# Interface chemistry of a nanobody designed against a Bacillota nucleotidyltransferase domain

The surface covered by this nanobody combines exposed strand residues, a short loop and neighbouring helices, with aromatic and aliphatic side chains set among charged ones. It belongs to a polymerase beta nucleotidyltransferase domain-containing protein from Bacillota.

Target sequence: MIPFIEEIEDIKNQLIKLYNPSKIILFGSCAKGIAKKDSDIDLCVIGDYDNKKNRLMDMLINIESYRDIDFILYRETEWIKYIQDTATFASLINREGVVLYG

Starting nanobody (VHH, 126 residues): QVQLVESGGALVQPGGSLRLSCAASGFISRIRLMRWYRQAPGKEREWVAAIMIKAGSATYEDSVKGRFTISRDDARNTVYLQMNSLKPEDTAVYYCAALDSEALWSESPDYGEDHWGQGTQVTVSS

All complexes described here are computed models, and the binding outcomes drawn from them are predictions rather than measurements. Each candidate is made from, and compared with, the best design so far, called the parent. Edits are always in the binder, and numbering runs sequentially along each chain rather than by an antibody scheme.

## 1. P109G

With P109G, the binder is predicted to rank far above the parent. In CDR3, P109 rests against target Y82, whereas glycine only grazes target K52 and Y82. Its neighbours, however, gain hydrogen bonds: the L104 backbone to target K52, W105 to the backbone of target F71, and the S108 backbone to target Y82. Removing the rigid proline probably lets the loop settle more closely. This candidate becomes the parent.

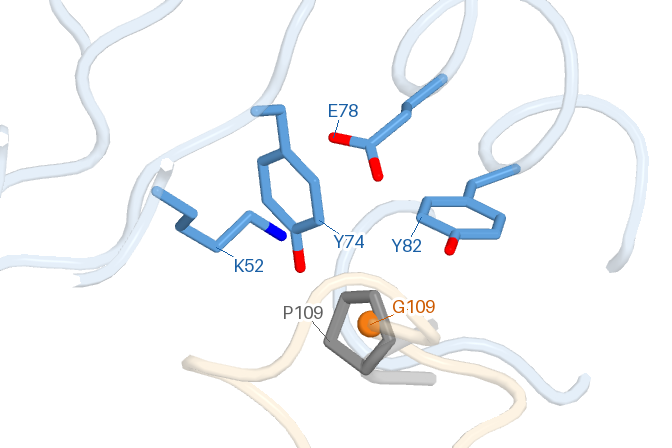
P109G, with the old side chain in gray, the new residue in orange, and target K52, Y74, E78 and Y82 in blue. These views use one predicted model apiece and draw its polar contacts as dashes; the text follows the consensus of the predictions, so the two can differ.

## 2. Y111E

The edit modelled here is Y111E, and it appears to impair binding. In CDR3, Y111 lies against target K81, Y82 and T88 and hydrogen-bonds to target D85. Glutamate instead bonds to target Y74 and the F89 and A90 backbone, partners of binder D110 in the parent. D110 loses its packing against target T88, and W105 its bond to target F71. The adjacent carboxylates may be competing for one site. The parent is kept.

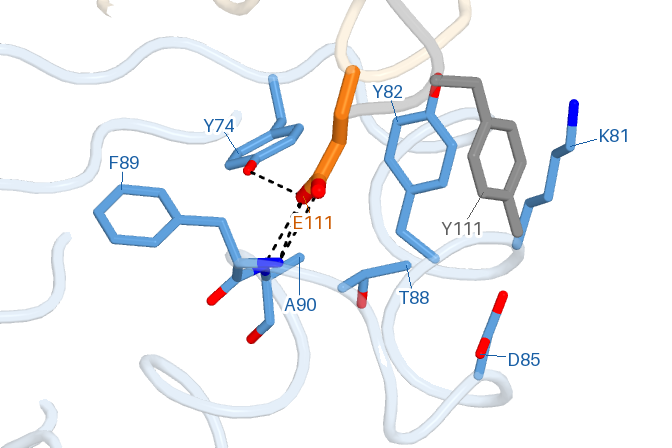
Y111E among target Y74, K81, Y82, D85, T88, F89 and A90.

## 3. A55G and E107D

For A55G with E107D, predicted binding is essentially unchanged from the parent. In CDR2, G55 keeps the backbone hydrogen bond to target K32 but leaves target G28, while S57 loses its bond to target E96. In CDR3, E107 bonds to the target K52 backbone and forms a salt bridge with target R75; the shorter aspartate only brushes target R75 and E78. These contacts seem dispensable, and neither edit is carried forward.

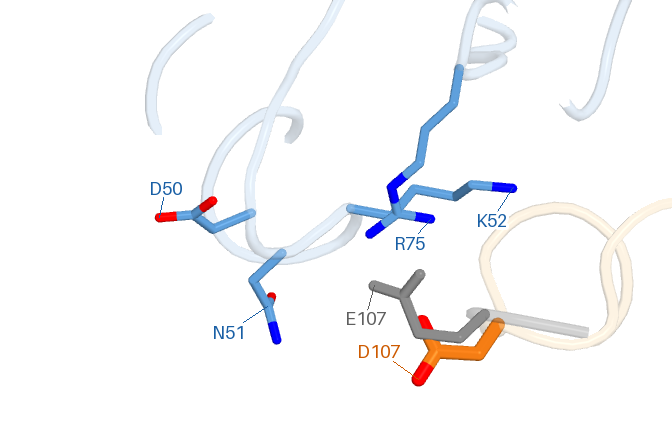
E107D beside target D50, N51, K52 and R75.

## 4. A58P

The A58P candidate is classed as roughly neutral for predicted affinity. This CDR2 position hydrogen-bonds to target R95 through its backbone both before and after the edit. Proline lacks an amide hydrogen but retains a carbonyl, which is presumably all this contact needs. The parent stays.

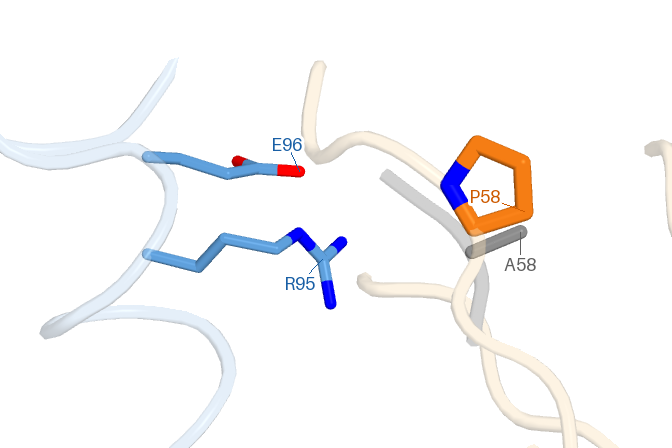
A58P next to target R95 and E96.

## 5. R35M and D110I

The variant combining R35M and D110I seemingly has a far lower computed affinity than the parent, and it is dropped. In CDR1, R35 bonds to the target A87 backbone. In CDR3, D110 bonds to target Y74 and the F89 and A90 backbone. Hydrophobic replacements cannot reproduce these polar interactions, but the variant has no reliable modelled placement, and the effects of the edits cannot be separated.

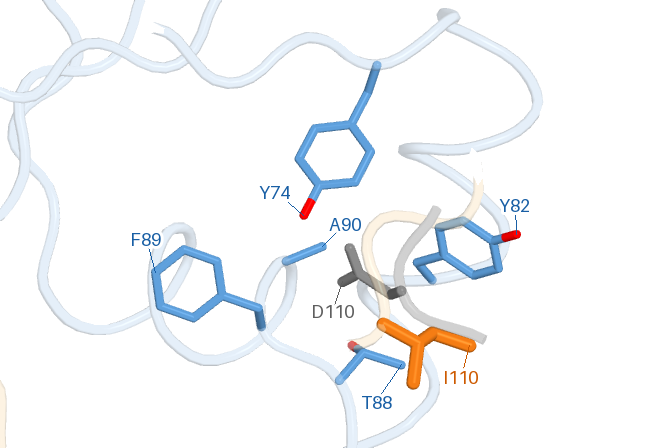
D110I with target Y74, Y82, T88, F89 and A90.

## 6. L104D and Y111H

Once L104D and Y111H are introduced, binding is expected to fall far below that of the parent, which is retained. In CDR3, L104 lies against target F89, while Y111 contacts target K81, Y82, D85 and T88. A charge beside the phenyl ring and a smaller ring at 111 could both be costly, although the new complex is too uncertain to show this.

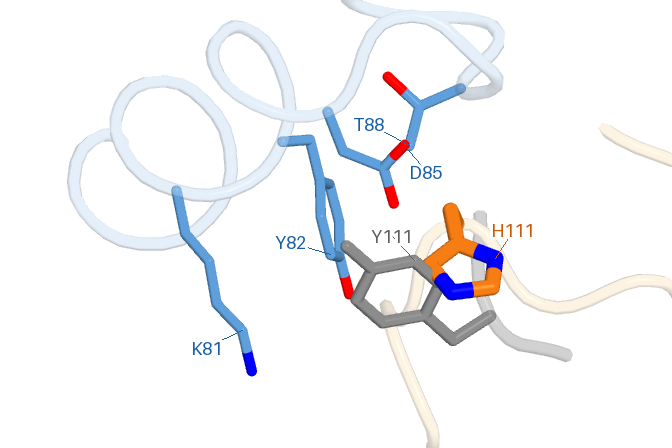
Y111H with target K81, Y82, D85 and T88.

## 7. S57R

With S57R, the binder is predicted to rank below the parent. In CDR2, serine touches and hydrogen-bonds to target E96; arginine keeps the packing and forms a salt bridge instead. The contacts do not explain the decline, though an exposed ion pair often fails to repay the cost of desolvating and ordering a long side chain. The edit is set aside.

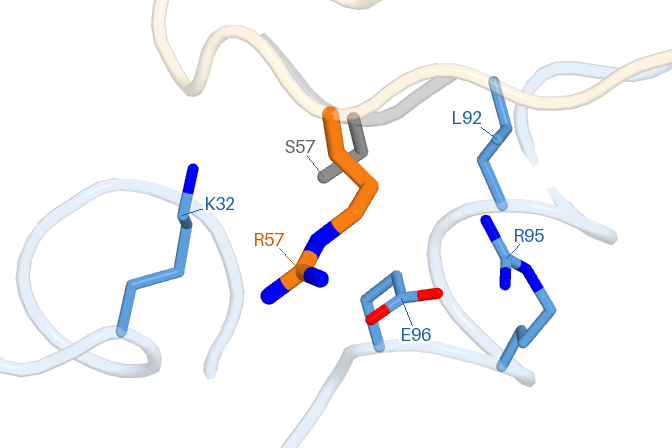
S57R near target K32, L92, R95 and E96.

## 8. A103V and G109P

Modelled together, A103V and G109P appear to impair binding severely, and neither is kept. In the parent's CDR3, A103 has no persistent target contact and G109 only skims target K52 and Y82. The variant cannot be placed with confidence. Restoring proline reverses the first edit and is the likelier cause, though valine may contribute.

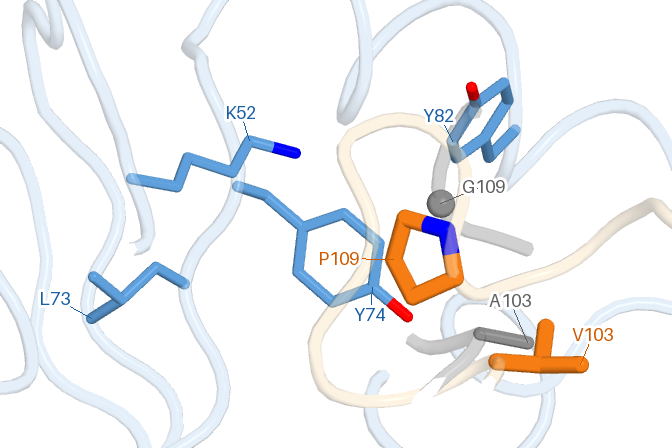
G109P and A103V with target K52, L73, Y74 and Y82.

## 9. M52V and Y111I

For M52V with Y111I, predicted binding deteriorates sharply relative to the parent. In CDR2, M52 nestles against target F27, F89 and L92, a hydrophobic patch that valine may be too short to span. Isoleucine at 111 lacks the ring that meets target Y82 and the hydroxyl able to bond to target D85. No dependable complex emerges to distinguish these possibilities, and the parent stands.

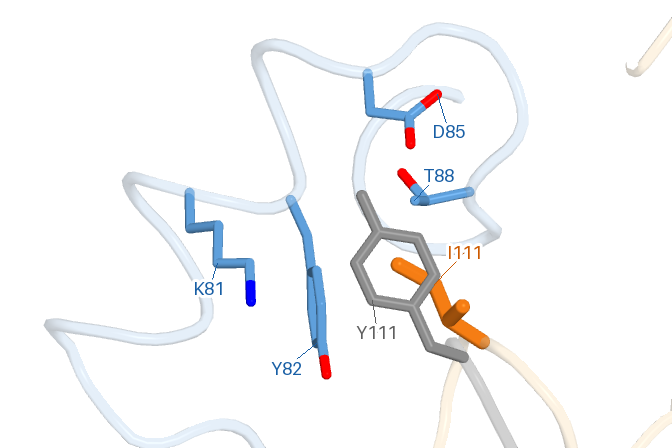
Y111I with target K81, Y82, D85 and T88.

## 10. W105N

The W105N candidate is predicted to be affinity-enhancing. Asparagine preserves this CDR3 position's contact with target L56 and its bond to the target F71 backbone, and adds a bond to the target L73 backbone. A small amide, both donor and acceptor, plausibly suits this strand edge. Binder T59 also gains a bond to the target T86 backbone. Meanwhile, K54 loses its salt bridge to target D42, and L104 and S106 lose their backbone bonds to target K52. The new parent carries P109G and W105N.

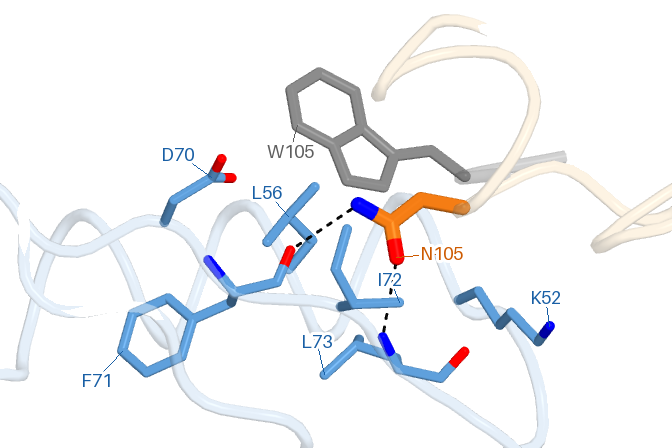
W105N beside target K52, L56, D70, F71, I72 and L73.

## 11. N105L and G109P

The computed affinity of the variant with N105L and G109P seems far lower than the parent's. Leucine lies against target K52, K53 and L56 but gives up the bonds to the strand. Proline touches target Y74, E78 and Y82, while D110 loses its backbone bond to target Y82. Binder K54 replaces R32 in pairing with target D42, and E102 pairs with target K53. The added contacts apparently cannot offset lost hydrogen bonds, a stiffer loop, or both. The parent is kept.

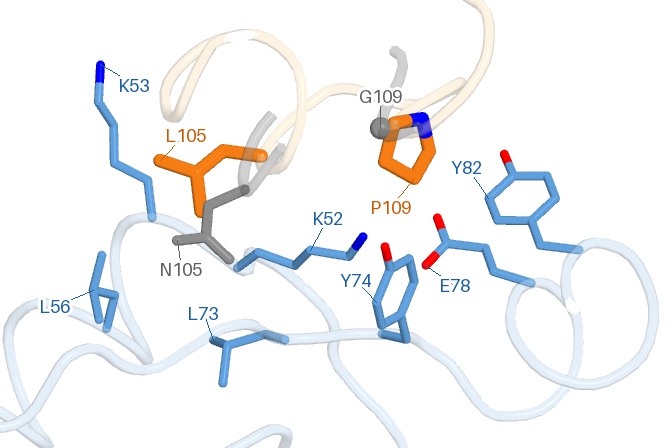
N105L and G109P with target K52, K53, L56, L73, Y74, E78 and Y82.

## 12. M52R

Once M52R is made, binding is expected to decrease greatly, and the edit is dropped. Methionine's partners, target F27, F89 and L92, are all nonpolar and offer no countercharge to arginine. The variant has no trustworthy bound arrangement, so the cost of burying a charge remains an inference.

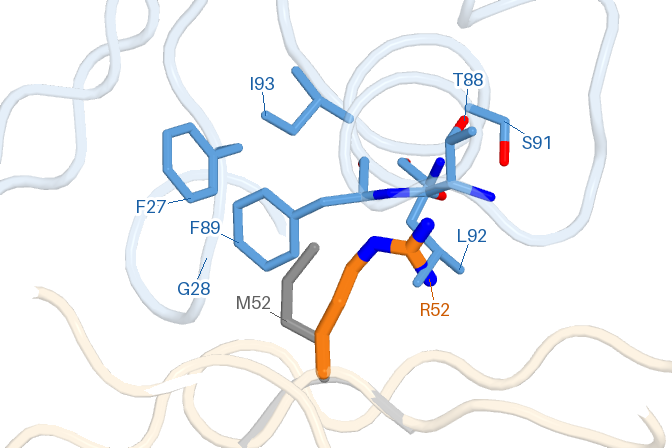
M52R laid onto the parent's pose, with target F27, G28, T88, F89, S91, L92 and I93.

## 13. R32I

With R32I, the binder is predicted to rank far below the parent, which stays. In CDR1, R32 forms salt bridges with target D42 and D70 and leans on target F89. Isoleucine retains only the F89 contact, suggesting that much of arginine's value lies in its positive charge beside this acidic patch.

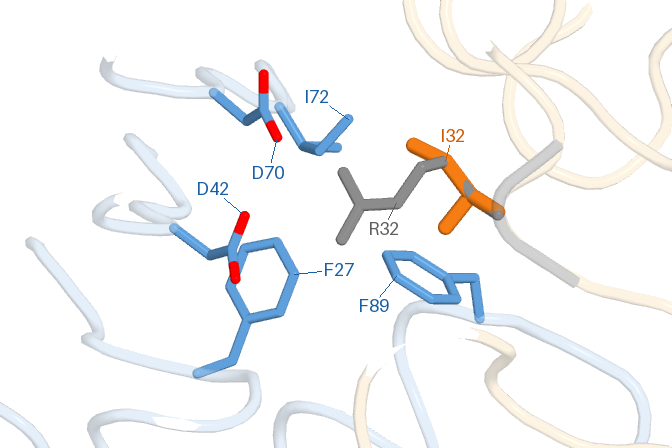
R32I among target F27, D42, D70, I72 and F89.

## 14. L33Y and T59D

This model combines L33Y and T59D, and the pair appears to impair binding. In CDR1, tyrosine extends leucine's contact with target F89 to target T88 and L92, and bonds to the target A87 and T88 backbone. In CDR2, position 59 stays against target L92 but trades its bond to the target T86 backbone for a salt bridge with target R95. The richer contacts leave the decline unexplained, and neither edit is kept.

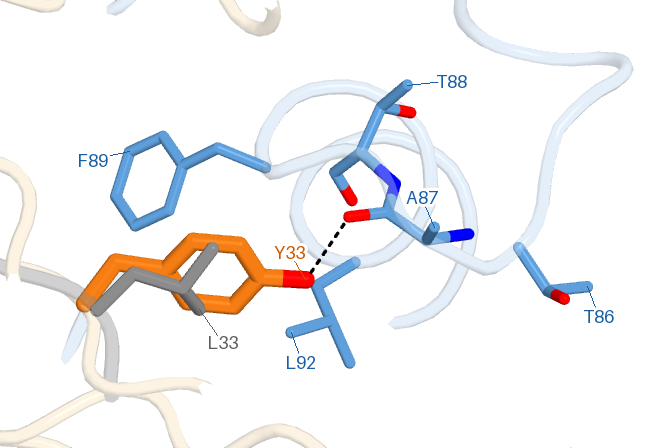
L33Y beside target T86, A87, T88, F89 and L92.

## 15. D110W

For D110W, predicted binding deteriorates greatly relative to the parent. Aspartate fits among target Y74, Y82, T88 and F89, bonding to both tyrosines and to the target F89 and A90 backbone. Tryptophan merely rests against target Y82 and T88, and T59 loses its bond to target T86. A bulky ring seems a poor substitute in this polar niche, and the parent stands.

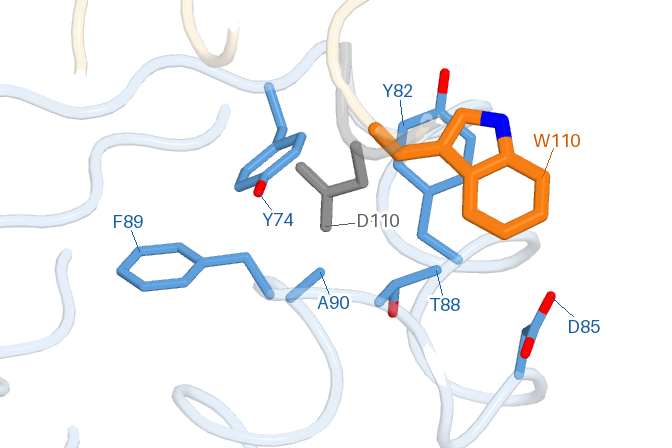
D110W with target Y74, Y82, D85, T88, F89 and A90.

## 16. M52R and N105S

The candidate with M52R and N105S is predicted to be strongly affinity-reducing and is set aside. Its position on the target is unresolved. Serine may be too short to reproduce asparagine's bonds to target F71 and L73, but M52R alone already gives a large decline, so little can be concluded about position 105.

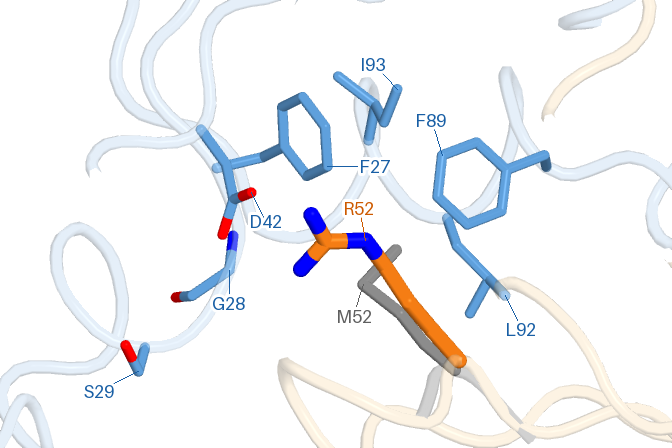
M52R in this variant, laid onto the parent's pose, with target F27, G28, S29, D42, F89, L92 and I93.

## 17. D110V

The D110V variant seemingly has a much lower predicted affinity than the parent. Valine touches only target Y82 and loses the hydrogen bonds made by aspartate. Binder T59 again loses its bond to target T86, while A55 gains packing against target K32. Because valine is close to aspartate in size, lost polarity accounts for the results at 110 better than bulk does. The parent is retained.

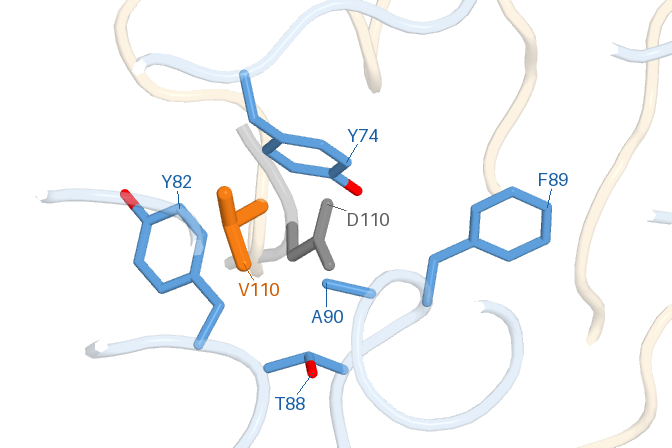
D110V with target Y74, Y82, T88, F89 and A90.

## 18. E107D and D114E

Once E107D and D114E are combined, binding is expected to increase over the parent. In CDR3, D107 maintains the salt bridge with target R75, and S106 regains its backbone bond to target K52. Position 114 has no lasting target contact in either form. A subtle adjustment of the loop is plausible, but neither edit is tested alone, and E107D with A55G was about neutral in an earlier parent. Both edits are carried forward.

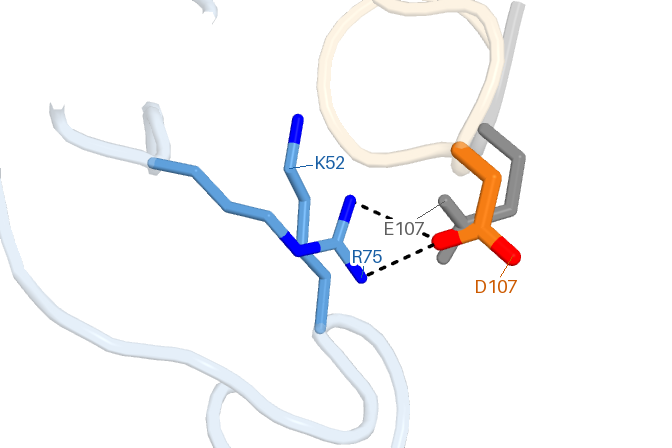
E107D beside target K52 and R75.

## The final design and what the target favors

Candidate 18 is the best design overall. It carries W105N, E107D, P109G and D114E, all in CDR3, and is predicted to bind far better than the starting nanobody, with a confidently modelled interface.

Final sequence: QVQLVESGGALVQPGGSLRLSCAASGFISRIRLMRWYRQAPGKEREWVAAIMIKAGSATYEDSVKGRFTISRDDARNTVYLQMNSLKPEDTAVYYCAALDSEALNSDSGDYGEEHWGQGTQVTVSS

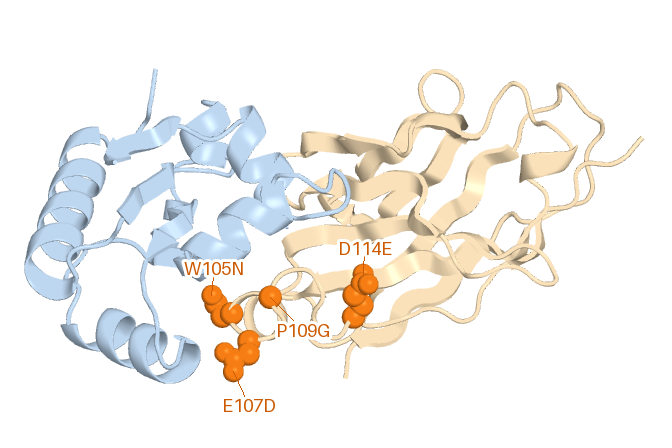
The final complex, with the target in pale blue, the binder in pale orange, and side chains that differ from the start as orange spheres.

The predictions favor a binder that surrounds target F89 with nonpolar contacts and satisfies the polar groups nearby. Binder L33, M52 and L104 supply much of that cover, with the clearest case for an uncharged, hydrophobic side chain at 52. Position 32 favors a positive charge facing target D70, and position 110 a small carboxylate that bonds to target Y74 and the F89 and A90 backbone. Tyrosine is preferred at 111, against target Y82 and D85. The evidence for retaining binder L33, R35, T59 and L104 comes only from paired edits.

Elsewhere in CDR3, the models favor flexible glycine at 109 and an amide at 105 that bonds to the target strand, while an acidic residue at 107 pairs with target R75. They disfavor proline at 109, arginine at 52 or 57, glutamate at 111, and hydrophobic replacements at 32 or 110. Extra packing or a new salt bridge does not by itself improve predicted binding; the gains instead accompany new hydrogen bonds involving the backbone of CDR3 or of the target.